A binder for YoeB, an endoribonuclease from Actinomycetota, has to satisfy several kinds of chemistry at once. The site combines leucines and tyrosines with charged side chains and exposed backbone, spread over strands, loops and a short stretch of helix. Covering the nonpolar groups displaces water from their polar neighbours, which then need new partners.

Target sequence: MRLVFTPRGWKDYVWWQANDRATLKRINRLIDDALRDPTTGIGKPEPLRHLLAGCWSRRIDEEHRLVYLVDGEDLIVLQARYHYEA

Starting minibinder, 94 residues: SLVMALLDILAALGIAKIVSKILDKYFPDPEDEKFRIYAMNAARLIESMIIVGRKSKNEKLKAQLLEGILNLIKFVVKEIPEEAKAKKKRKANQ

All structures here are predicted, and every judgement of binding is computed from their interfaces rather than measured. The binder meets the target with its third and fourth helices and the loop between them. Each mutant is made from, and compared with, the best design so far, called the template.

The first mutant combines N41E and L61P. In the binder's third helix, Asn41 hydrogen-bonds to the target's Arg8, Gln79 and His83 backbone and rests against Tyr82, while Leu61, in the fourth helix, lies against target Asp71. The predicted effect is strongly negative. No reliable bound arrangement emerges, so there are no new contacts to examine. Glutamate lacks asparagine's side-chain hydrogen-bond donor and proline tends to disrupt helices, so either could be responsible.

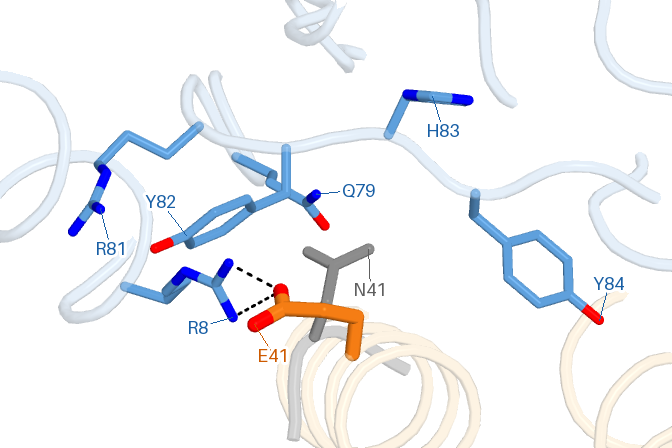
N41E near target Arg8, Gln79, Tyr82 and His83, with the old side chain in gray, the new one in orange and target residues in blue. Only one of the repeated predictions is pictured each time, with dashes for its possible hydrogen bonds; only those that persist from model to model count as bonds in the text.

R44H and Q64E alter an arginine that leans on target Arg8 and a glutamine that grazes target Ala53. This mutant scores level with the template and is not kept. His44 retains the contact with Arg8 and adds a hydrogen bond, while Glu64 only brushes the target's Leu51, Leu52 and Ala53. The new bond may do little more than replace one to water.

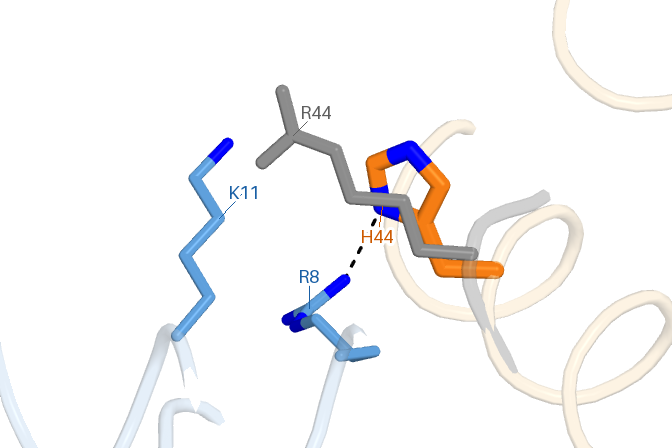
R44H beside target Arg8 and Lys11.

S56H replaces the binder's loop serine, which hydrogen-bonds to target Asp71. The mutant is predicted to bind far more weakly, and its placement on the target becomes uncertain. A plausible reading is that the rigid imidazole ring neither fits this spot nor reproduces the hydroxyl's bond to the carboxylate.

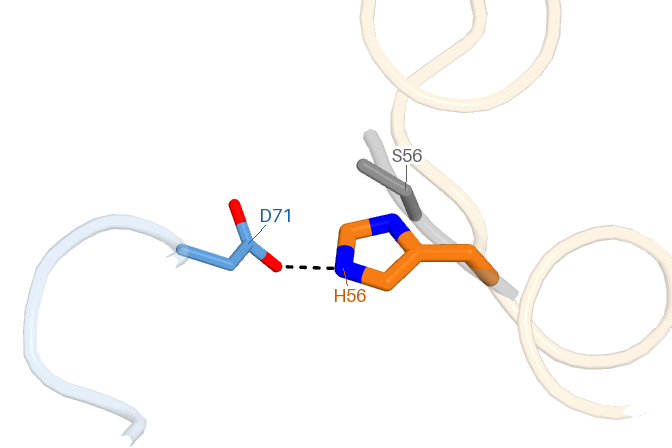
S56H opposite target Asp71.

M49L changes a methionine of the third helix that contacts target Leu51. The predicted effect is positive, and the mutant becomes the template. Leu49 keeps that contact and also reaches target Leu78, although binder Ser48 loses its packing against target Thr6. Leucine's branched, less flexible side chain probably fits better between the two target leucines.

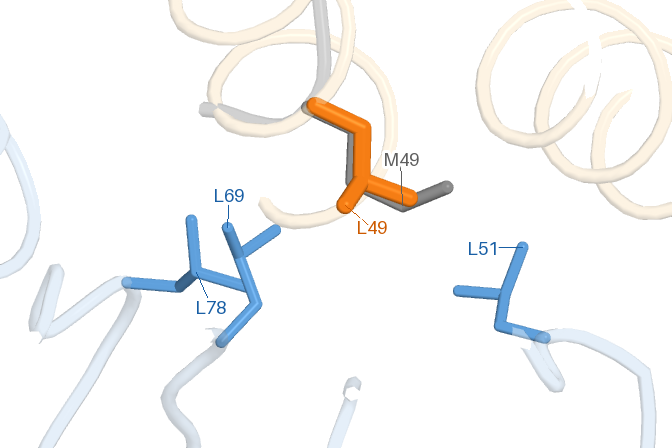
M49L among target Leu51, Leu69 and Leu78.

A42V and V52I enlarge two nonpolar binder residues: Ala42, which touches target Tyr84, and Val52, which sits against target Leu69 and Ile76. The pair scores below the template. Both new residues keep those partners and Ile52 adds target Leu78, but binder Leu49 loses Leu78, and binder Arg44 comes close to the likewise positive target Arg8. The extra bulk may displace existing packing, though neither substitution is tested alone.

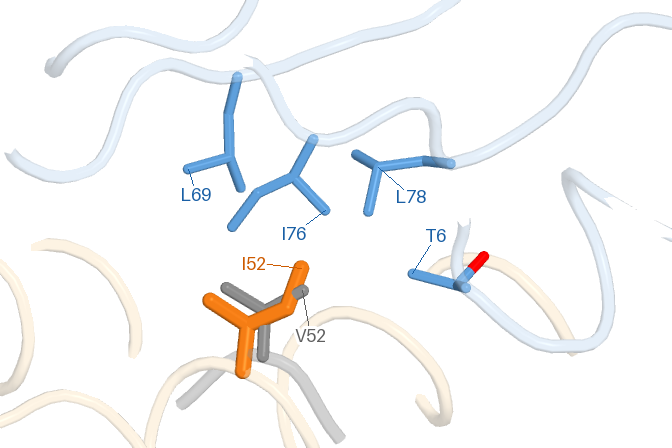
V52I with target Thr6, Leu69, Ile76 and Leu78.

L49F puts an aromatic ring in place of the leucine that bridges target Leu51 and Leu78. Predicted binding is weaker. Phe49 holds on to Leu78 but trades Leu51 for the target's Leu52 and Cys55, and binder Leu65 now also meets Leu52. Since leucine outperforms both methionine and phenylalanine, shape seems to matter more here than nonpolar bulk.

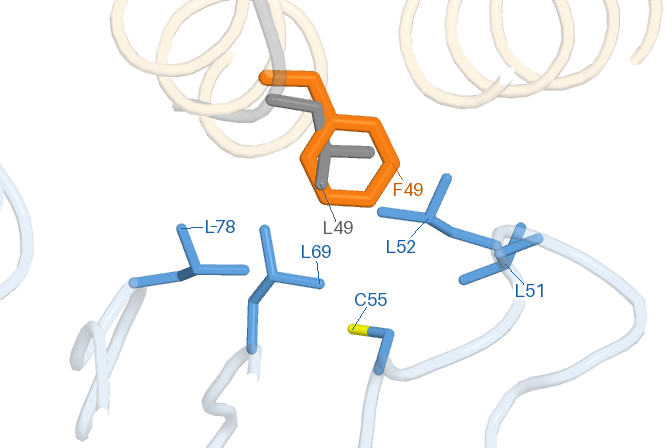
L49F amid target Leu51, Leu52, Cys55 and Leu78.

In the template, binder Leu61 lies against target Ala53 and Asp71, and L61R gives that position a positive charge. The mutant scores below the template. Arg61 forms a salt bridge with Asp71 and a hydrogen bond to the backbone of target Val70. However, binder Ser56 loses its own bond to Asp71, binder Val52 leaves target Leu69, and binder Arg44 nears target Arg8. These costs apparently outweigh both the salt bridge and some new packing against target Tyr84 and Gln79.

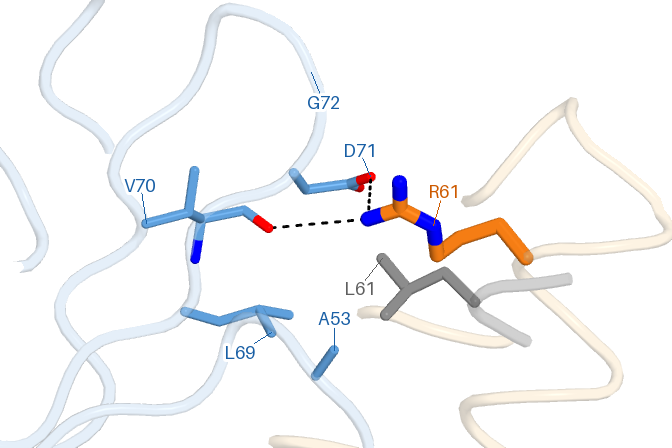
L61R beside target Ala53, Leu69, Val70 and Asp71.

Y38F removes the hydroxyl from a tyrosine that hydrogen-bonds to the backbone of target Glu85, and A43V changes a residue with no lasting target contact. The predicted effect is neutral, so the template stands. Phe38 only skims Glu85, Val43 stays clear of the target, and binder Arg44 again approaches target Arg8. The lost bond, to the end of the target chain, appears to be worth little.

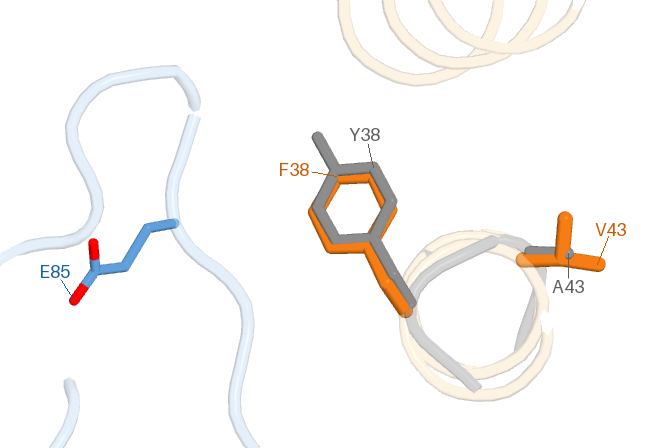
Y38F and A43V, shown with target Glu85.

I51D and F75Y make two binder residues more polar. Ile51 rests on target Pro7, and Phe75 on target Ala86. Together the substitutions have a negative predicted effect. Asp51 hardly reaches Pro7, Tyr75 has no consistent partner, and target Tyr84 exchanges binder Ala42 for Tyr38. Losing nonpolar cover over the proline ring is a reasonable explanation, but it cannot be separated from the change at position 75.

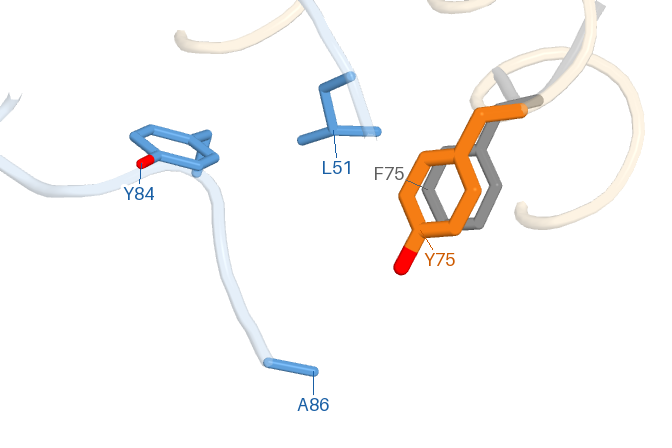
F75Y with target Leu51, Tyr84 and Ala86.

L61Q replaces the leucine next to target Ala53 and Asp71, while G68I adds a side chain where glycine lightly meets target His50 and Leu51. This mutant scores far below the template. Gln61 gives up the leucine's packing for a hydrogen bond to the backbone of target Val70, and Ile68 makes only glancing contact with Leu51. The direction agrees with the other replacements of Leu61, but Ile68 may contribute, and the contacts do not explain so large a drop.

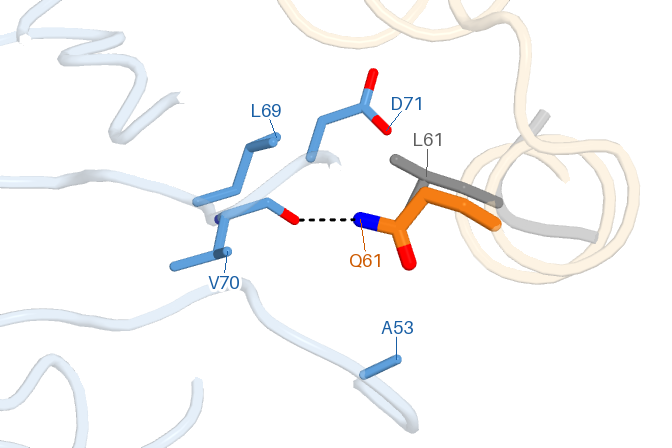
L61Q near target Ala53, Leu69, Val70 and Asp71.

Y38K exchanges the tyrosine bonded to the target's Glu85 backbone, and E83H alters a binder residue with no regular part in the interface. Predicted binding is essentially unchanged, and neither substitution is kept. Lys38 just grazes Glu85 and binder His83 finds no partner, while binder Ser48 and Leu49 gain contacts with target Thr6 and Leu52, respectively. Again the tyrosine's hydrogen bond looks dispensable.

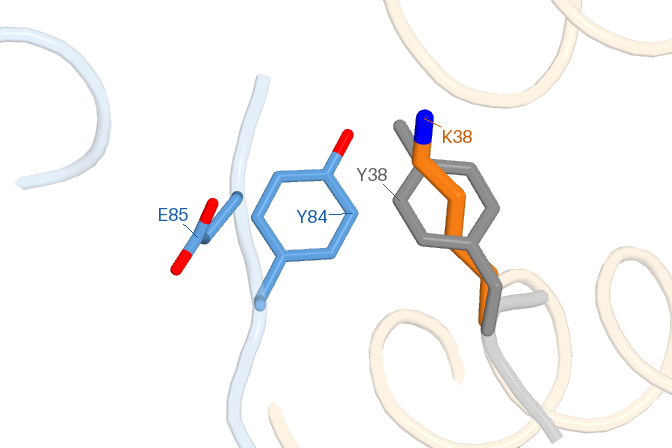
Y38K beside target Tyr84 and Glu85.

A42K and F75E place charges where alanine touches target Tyr84 and phenylalanine touches target Ala86. The mutant is predicted to bind more tightly, and both substitutions join Leu49 in the template. Glu75 forms a salt bridge with target Arg49 and lies against target His50, to which it also hydrogen-bonds. Lys42 scarcely meets Tyr84, binder Tyr38 settles against target Glu85 and Ala86, and binder Leu49 loses target Leu78. Pairing a carboxylate with this basic loop is the likeliest source of the gain, although no mutant isolates it.

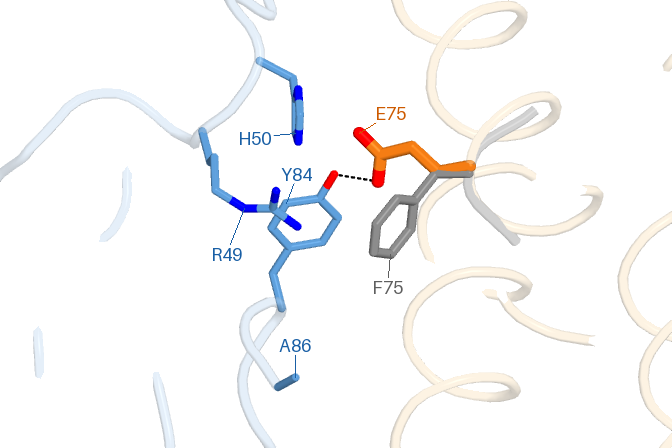
F75E with target Arg49, His50, Tyr84 and Ala86.

R44Q removes the charge from the residue lying against target Arg8, and V52A trims the valine that contacts target Leu69 and Ile76. The result scores above the template and replaces it. Gln44 stays against Arg8, while Ala52 makes only faint contact with target Leu69 and Leu78. Binder Ser48 gains a hydrogen bond to target Thr6 and a contact with Arg8, and binder Leu49 recovers Leu78. Relief of charge repulsion, closer seating of the helix over a smaller side chain, or both could account for this.

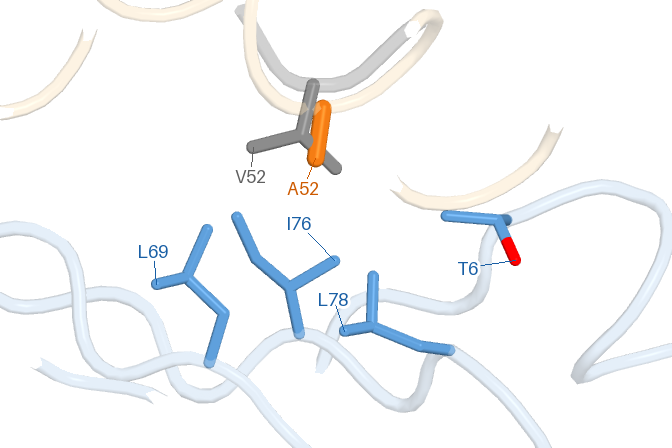
V52A near target Thr6, Leu69, Ile76 and Leu78.

N41T and S56R change two polar binder residues: the asparagine bonded to target Arg8, Gln79 and His83, and the serine bonded to target Asp71. The mutant scores about the same as the template and is set aside. Thr41 bonds to Gln79 through its own backbone and lies against target Tyr82 and His83. Arg56 forms salt bridges with target Asp71 and Asp74 and touches Ile76, while packing shifts along the third helix. Unlike histidine, flexible arginine seems able to keep Asp71 engaged, though a gain at one position may mask a loss at the other.

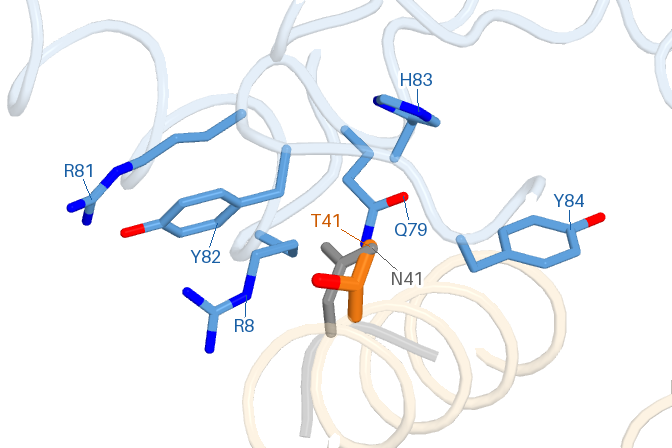
N41T among target Arg8, Gln79, Tyr82 and His83.

Q44H changes the glutamine resting on target Arg8, and K87S a lysine with no persistent target contact. There is no appreciable predicted effect, and the template is retained. His44 also rests on Arg8, binder Ser48 loses its contact with that arginine, and Ser87 remains unengaged. Histidine and glutamine, both largely uncharged, appear to serve similarly here.

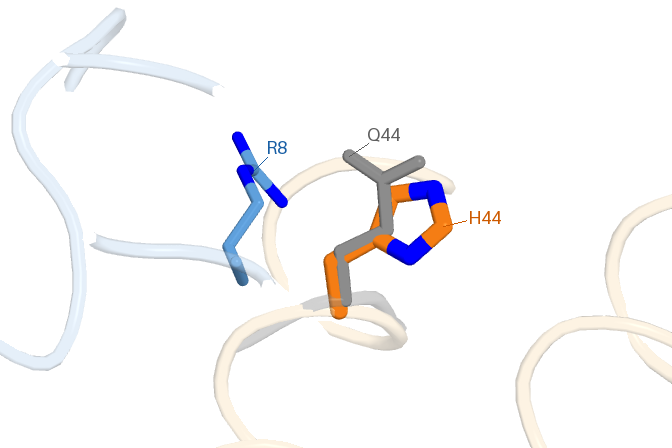
Q44H next to target Arg8.

L72K replaces a leucine of the fourth helix that only brushes target Arg49 and Leu52. The mutant scores on a par with the template and is not adopted. Lys72 donates a hydrogen bond to the backbone of target Tyr84, and binder Lys42 no longer sits near the like charge of Arg49. Meanwhile binder Tyr38 loses target Glu85 and binder Leu49 loses target Leu78, so gains and losses may cancel.

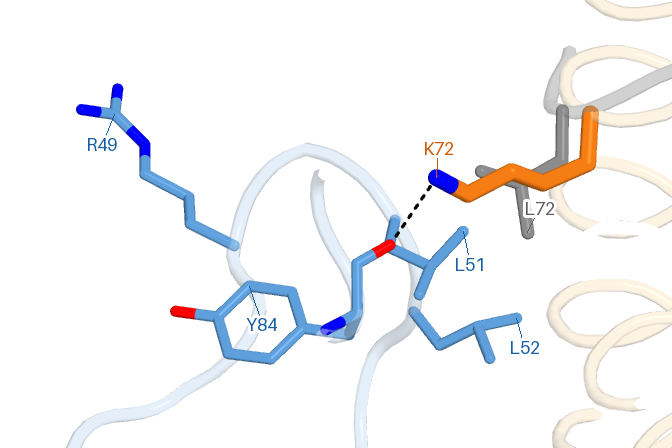
L72K with target Arg49, Leu51, Leu52 and Tyr84.

The best design of the series carries A42K, R44Q, M49L, V52A and F75E. It scores far above the starting design, and its interface is predicted with confidence.

Its sequence: SLVMALLDILAALGIAKIVSKILDKYFPDPEDEKFRIYAMNKAQLIESLIIAGRKSKNEKLKAQLLEGILNLIKEVVKEIPEEAKAKKKRKANQ

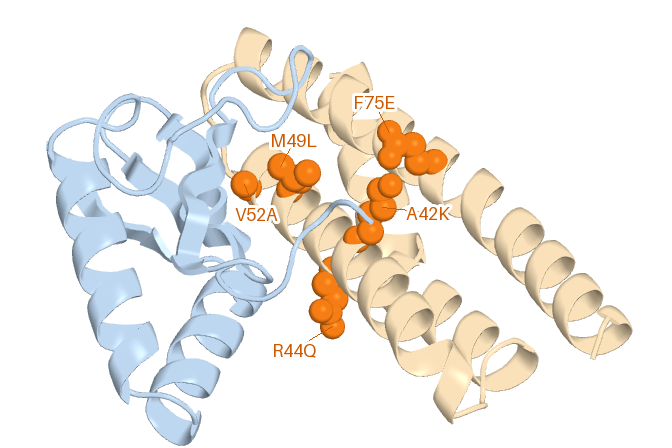
The final complex, with the target in pale blue, the binder in pale orange and the side chains that differ from the start as orange spheres.

The predictions favor a binder whose third helix lays modestly sized nonpolar side chains on the target: Leu49 against the leucine patch around Leu78, Ile37 on Tyr82, Leu45 on Tyr84 and Ile51 on Pro7. From the fourth helix, Leu61 and Leu65 cover target Leu69. Polar binder residues complete the fit, with Asn41 bonding to target Arg8, Gln79 and the His83 backbone, Ser48 to Thr6 and the Leu78 backbone, and Ser56 to Asp71. Threonine at 41 together with arginine at 56 is a comparable alternative. On the evidence of paired substitutions, the predictions also favor glutamate at binder position 75 facing target Arg49, a neutral residue at 44 beside target Arg8, and a small one at 52. Binder positions 38 and 72 tolerate the changes tried.

The predictions disfavor phenylalanine at binder position 49, histidine at 56 and every tested replacement of Leu61. Less certainly, because they are seen only in pairs, they also disfavor an acid at 41 or 51, valine at 42, isoleucine at 52 or 68, and tyrosine at 75. On this surface, a new salt bridge or hydrogen bond has to be weighed against the contacts it displaces.